Tuning a nanobody against FK506-binding protein 2

The target is the FKBP-type PPIase domain of FK506-binding protein 2 from Yarrowia lipolytica: GDTVSVHYTGKLEDGTVFDSSVERGQPIQFPLGTGRVIPGWDQGILGMCVGEKRKLTIPPHLAYGKQGAGRVIPPDSTLIFTTELVSID

The starting nanobody, numbered sequentially rather than by an antibody scheme: EVQLVESGGGLVQAGGSLRLSCAASGFTVRLYNMGWYRQAPGKQRVVVASISFSGSTDYPDSVKGRFTISRDNAKNTVYLQMNSLKPEDTAVYYCAKTEIVFRPLAHWGQGTQVTVSS

Structure prediction before any mutation:
């Protein structure tokens, strides 16, 4: 339930970058473990220390599955995130 | 506060064209994934155009070659150029700011009605 601030860059398996908080210069904030983010994030960020960087490889069933997302994430996509836990509030 | 205001809808004959605009405030459109969705009566809202923060665009086959999404970063505005309109394009069109990882996935505007008569 802690609110975390996370920097990330997200890629498809082919290397296509689909989103990045680093490009915006501002981490995203959300309450961890509450379903505010895709399940692969809630699971993959749990237990990180402040300052830790982690690569998350998230299978489709923990991300956007067969539906994809807004024609930015194709159906059945595995997502690769590089993440950094910036702070816990 | 994030706001998205769509405009440019209206009544048009089949074969005609319309240009929709989405004026954004509270964020910089260049830095986010943006999209246009539409919702016909009794149907689910579906994406008809996307533009990634890097500028790549994508479209479903039903509108490919007829619809073009673009952005004007100086005006913080996203556009949808719709050509060769068909009656089946009749819907409310919504601009969306897409935030990958979050649920819900997007912030929406209020929508603009497009009606294509035969």
């Amino acid at each position: 339930g802690d609110t975390v601030s996370v920097h990330y860059t997200g890629k498809l398996e082919d290397g296509t970058v689909f989103d990045s908080s680093v490009e915006r210069g501002q981490p995203i904030q959300f309450p961890l473990g509450t379903g505010r983010v895709i399940p692969g994030w809630d699971q993959g960020i749990l237990g990180m220390c402040v300052g830790e960087k982690r690569k998350l490889t998230i299978p489709p069933h923990l991300a956007y599955g067969k539906q994809g997302a807004g024609r930015v994430i194709p159906p059945d996509s595995t997502l690769i995130f590089t993440t950094e836990l910036v702070s816990i509030d | 506060e994030v706001q998205l205001v769509e405009s440019g809808g209206g009544l048009v004959q089949a074969g005609g064209s319309l240009r929709l605009s989405c004026a954004a405030s509270g964020f910089t459109v260049r830095l986010y994934n943006m999209g246009w969705y539409r919702q016909a009566p009794g149907k689910q809202r579906v994406v008809v155009a996307s533009i990634s923060f890097s500028g790549s665009t994508d479209y479903p086959d039903s509108v490919k070659g007829r619809f073009t999404i673009s952005r004007d970063n100086a005006k913080n505005t996203v556009y949808l150029q719709m050509n060769s309109l068909k009656p089946e394009d009749t819907a409310v069109y919504y601009c969306a700011k897409t935030e990958i990882v979050f649920r819900p996935l997007a912030h929406w505007g209020q929508g603009t009605q497009v009606t294509v008569s035969s």

All structures and outcomes here are computed predictions, plausible but never measured.

Round 1. Problem: Imagine a binder that differs from the start only by N33W. How would its affinity compare? Solution: Predicted affinity is far lower. In CDR1, tryptophan keeps asparagine's hydrogen bond to the target's F18 backbone and its contact with V72, and adds packing against F18. However, binder S50 loses hold of target R71, and binder F53 leaves target V17, suggesting that the bulky ring displaces its neighbours. The start remains the working design.

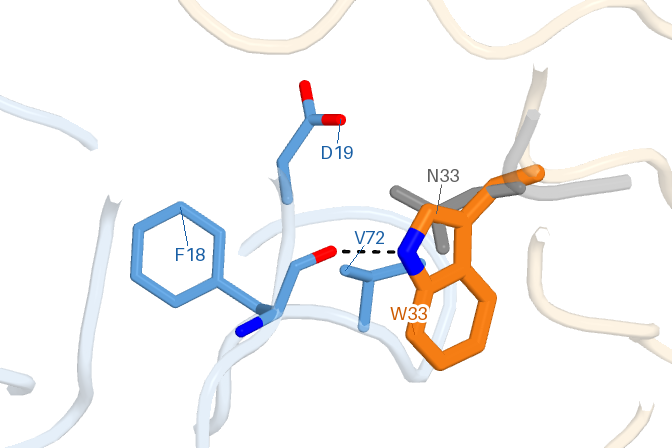
N33W beside target F18, D19 and V72, with the old side chain gray, the new one orange and target residues blue. Only one of the repeated predictions is pictured each time, with dashes for its possible hydrogen bonds; the text counts only contacts that most of the models share.

Round 2. Problem: Does the N33R variant bind more tightly than the working design? Solution: No, predicted binding is weaker. Arginine still touches target V72 but gives up the bond to the F18 backbone, and binder S50 again lets go of target R71. Backbone hydrogen bonds gained elsewhere apparently fail to compensate, so N33 stays.

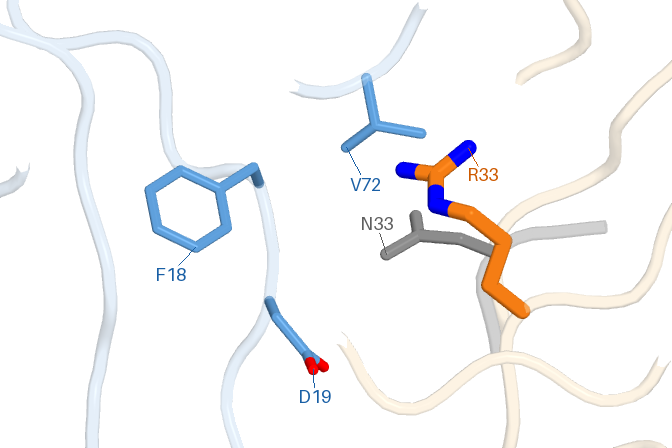
N33R with target F18, D19 and V72.

Round 3. Problem: Is the effect of L105Y on affinity positive, negative or null? Solution: Positive, the model predicts. This CDR3 leucine lies against target Y64 and A69. Tyrosine keeps both and reaches target G70, packing against it and hydrogen bonding to its backbone. Elsewhere, binder E99 gains a salt bridge to target R24, while binder S50 loses its grip on target R71. The broad ring probably covers this target loop better, and L105Y joins the working design.

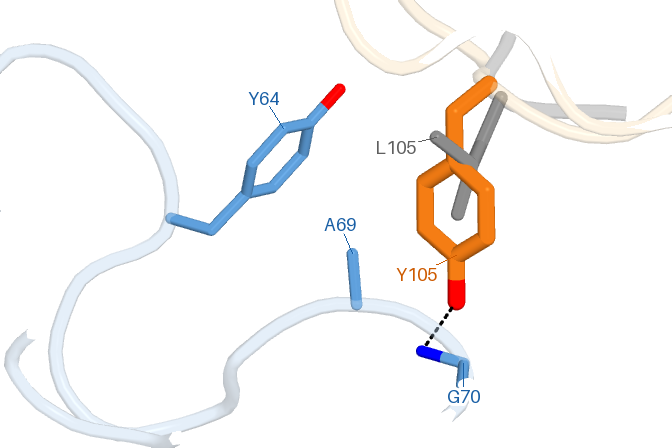
L105Y with target Y64, A69 and G70.

Round 4. Problem: Suppose the only change is F102R. How would affinity compare? Solution: Predicted affinity is comparable. In CDR3, arginine retains contact with target I28 and Y64, trades packing against V37 for a hydrogen bond to the Q29 backbone, and brings its positive charge near target R36. Gains and losses may cancel, and F102 stays.

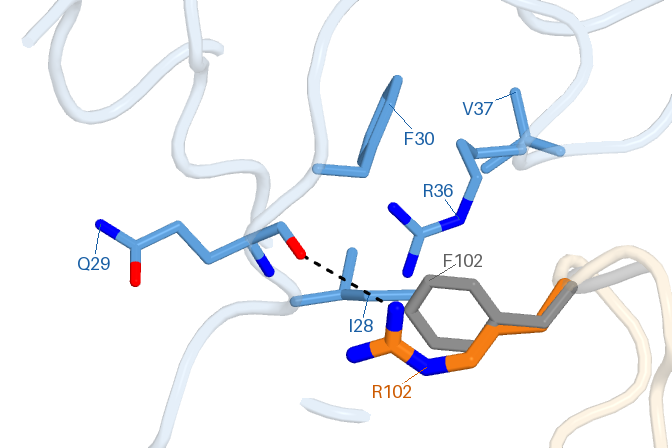
F102R with target I28, Q29, R36 and V37.

Round 5. Problem: Does T98V make the nanobody bind more tightly? Solution: Yes, predicted binding is tighter. Both threonine and valine merely graze target V72 from CDR3, so the contacts do not explain the gain. Replacing a hydroxyl with a methyl may suit a nonpolar setting or help seat the loop. T98V is carried forward.

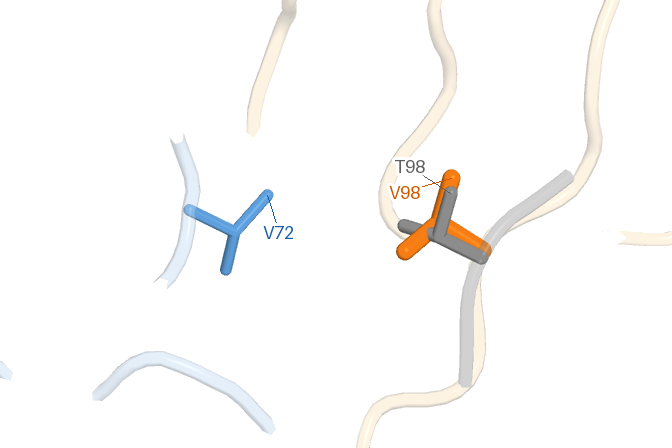
T98V with target V72.

Round 6. Problem: Is the effect of Y59W positive, negative or null? Solution: Null, by prediction. This CDR2 residue hydrogen bonds to target R71 through its own backbone, which either amino acid can supply. That probably explains the indifference, and Y59 stays.

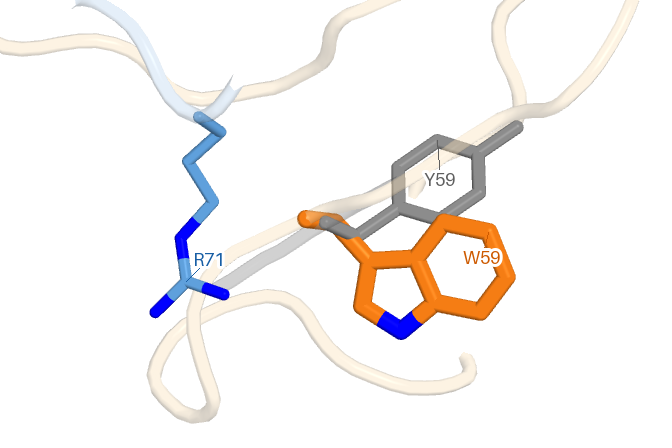
Y59W with target R71.

Round 7. Problem: Picture the working design with N33H. Where does its affinity fall? Solution: Lower, in the model. Histidine rests against target V72 but lacks asparagine's hydrogen bond to the F18 backbone. Since tryptophan keeps that bond and still fares badly, this position seems to need compactness as well as hydrogen bonding. N33 is retained.

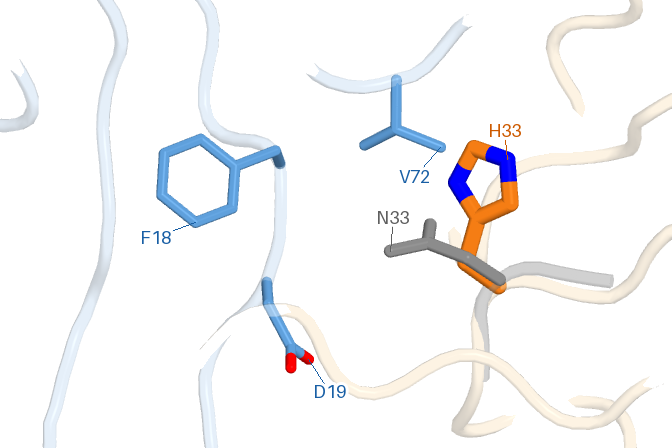
N33H with target F18, D19 and V72.

Round 8. Problem: Does the R103Q variant bind more tightly? Solution: No, predicted binding is essentially unchanged. Glutamine loses arginine's contact with target P39 and its bond to the A63 backbone, but keeps I38 and picks up V37. The backbone-to-backbone hydrogen bond with target R36 survives and may be this CDR3 position's main contribution. R103 stays.

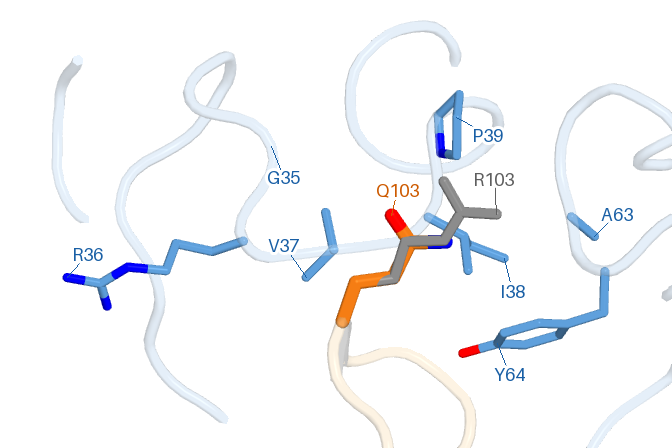
R103Q with target R36, V37, I38, P39 and A63.

Round 9. Problem: Does V98R have a positive, negative or null effect? Solution: The predicted effect is negative. Where valine only brushes target V72, arginine hydrogen bonds to the target's G70 backbone, but binder Y105 stops packing against G70. The long, charged side chain may compete with that ring, so V98 remains.

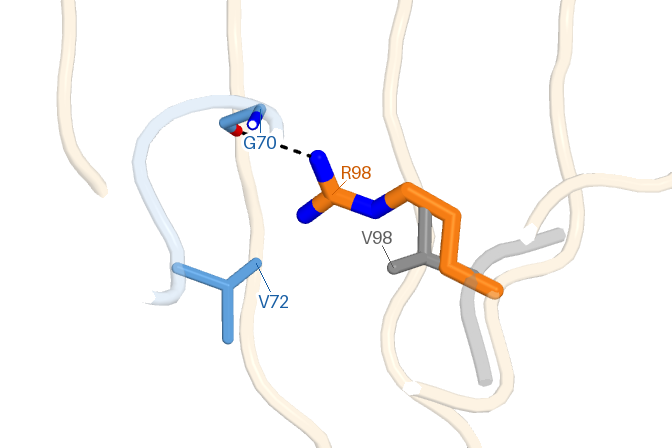
V98R with target G70 and V72.

Round 10. Problem: Imagine I100M as the sole substitution. How would affinity compare? Solution: Computed affinity is far lower. This CDR3 isoleucine nestles among target F18, Y64, V72 and I73. Methionine loses the packing against Y64, although its backbone still bonds to that residue and now also to target D19. The hydrophobic pocket probably prefers a branched shape to a flexible, linear one. I100 stays.

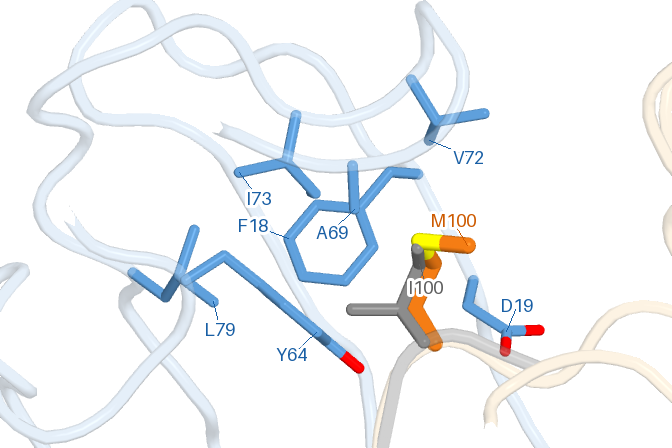
I100M with target F18, D19, Y64, V72 and I73.

Round 11. Problem: Does S50T tighten binding? Solution: No, modelled binding is about the same. In the working design, this CDR2 serine only skims target G70 and R71, and threonine does likewise. Binder D58 loses its packing against target R71 at no evident cost. The extra methyl seems to offer little, and S50 stays.

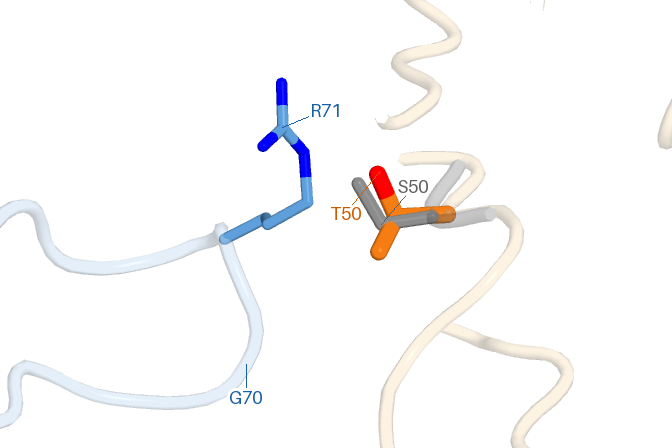
S50T with target G70 and R71.

Round 12. Problem: Is V98D positive, negative or null for affinity? Solution: Strongly negative, the model predicts. Aspartate loses valine's light touch on target V72 and finds no lasting partner on the target. So small a contact change cannot explain the drop, but a charge may be costly in a sheltered spot, which would also fit arginine's result. V98 is kept.

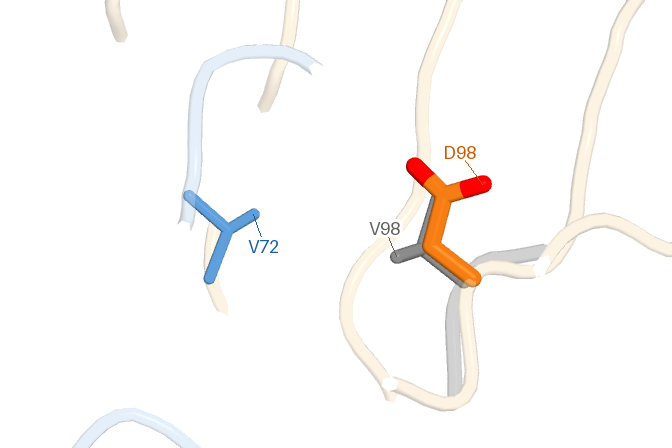
V98D with target V72.

Round 13. Problem: Consider a version differing only by S54R. How would its affinity compare? Solution: Predicted affinity is higher. This CDR2 serine makes no persistent contact, whereas arginine lies against target V17 and forms a salt bridge with E23, in a target helix. Its length and positive charge likely suit this acidic spot. S54R enters the working design.

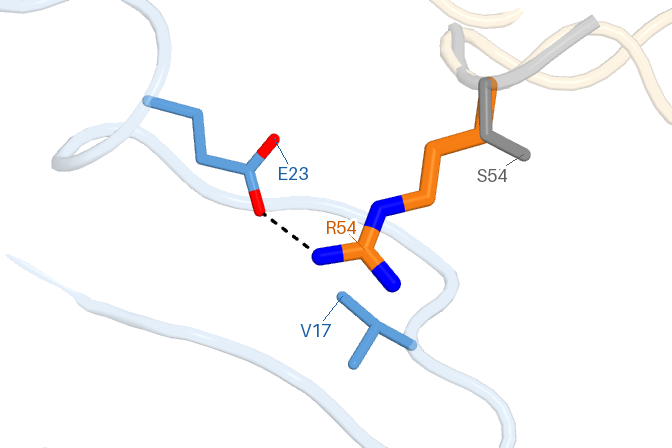
S54R with target V17 and E23.

Round 14. Problem: Does the Y105F variant bind more tightly? Solution: No, predicted binding hardly moves. Phenylalanine preserves the packing against target Y64, A69 and G70 but cannot make tyrosine's hydrogen bond to the G70 backbone. This suggests that the ring, more than the hydroxyl, provides the advantage over leucine. Y105 stays.

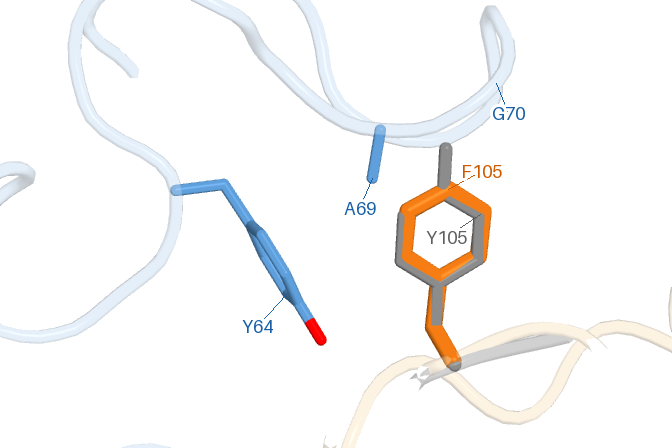
Y105F with target Y64, A69 and G70.

Round 15. Problem: Is the effect of L31Y positive, negative or null? Solution: Null, as modelled. Leucine and tyrosine both lean on target R24 from CDR1, and the larger ring finds no additional partner. L31 is retained.

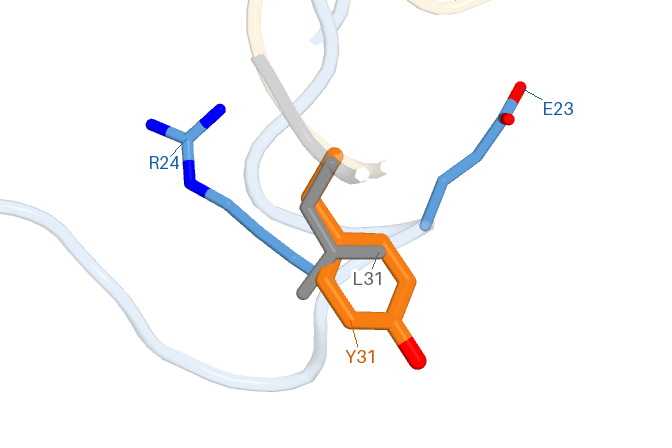
L31Y with target E23 and R24.

Round 16. Problem: Imagine changing only S50E. How would affinity compare? Solution: Predicted affinity is roughly unchanged. Where serine just brushes target G70 and R71, glutamate packs against R71 and hydrogen bonds to the R71 and V72 backbones. Binder E99 also gains a salt bridge to target R24. The cost of stripping water from glutamate may offset these additions, and S50 stays.

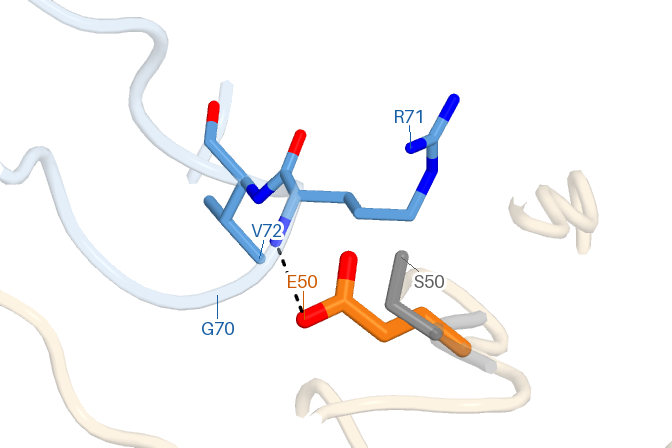
S50E with target G70, R71 and V72.

The best design overall carries S54R/T98V/L105Y and is predicted to bind far better than the start, with a confidently modelled interface: EVQLVESGGGLVQAGGSLRLSCAASGFTVRLYNMGWYRQAPGKQRVVVASISFRGSTDYPDSVKGRFTISRDNAKNTVYLQMNSLKPEDTAVYYCAKVEIVFRPYAHWGQGTQVTVSS

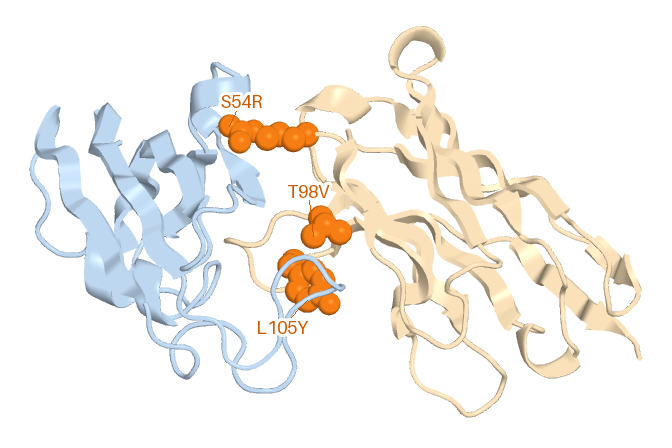
The final complex, with the target pale blue, the binder pale orange and the S54R/T98V/L105Y side chains as orange spheres.

What does this target want from a binder? The predictions favor a largely hydrophobic CDR3 at the heart of the interface. Binder I100 fits its branched side chain among target F18, Y64, V72 and I73. Binder V101, never varied here, meets target Y8, I28, V37, W41 and F81, while the backbones of binder V101 and R103 pair with those of target I38 and R36. The model also prefers a small, nonpolar valine at binder position 98 and an aromatic ring at 105, lying over target A69 and G70.

Around that core, the predictions favor a compact asparagine at binder position 33, bonded to the target's F18 backbone, and an arginine at 54 that reaches target E23. Binder F53 and D58, also untested, respectively cover target V17 to D19 and form a salt bridge with target R71. Binder positions 31, 50, 59, 102 and 103 tolerate the substitutions tried without benefiting, even where new hydrogen bonds appear. The changes to avoid in the binder, as modelled, are larger side chains at 33, a charge of either sign at 98 and methionine at 100.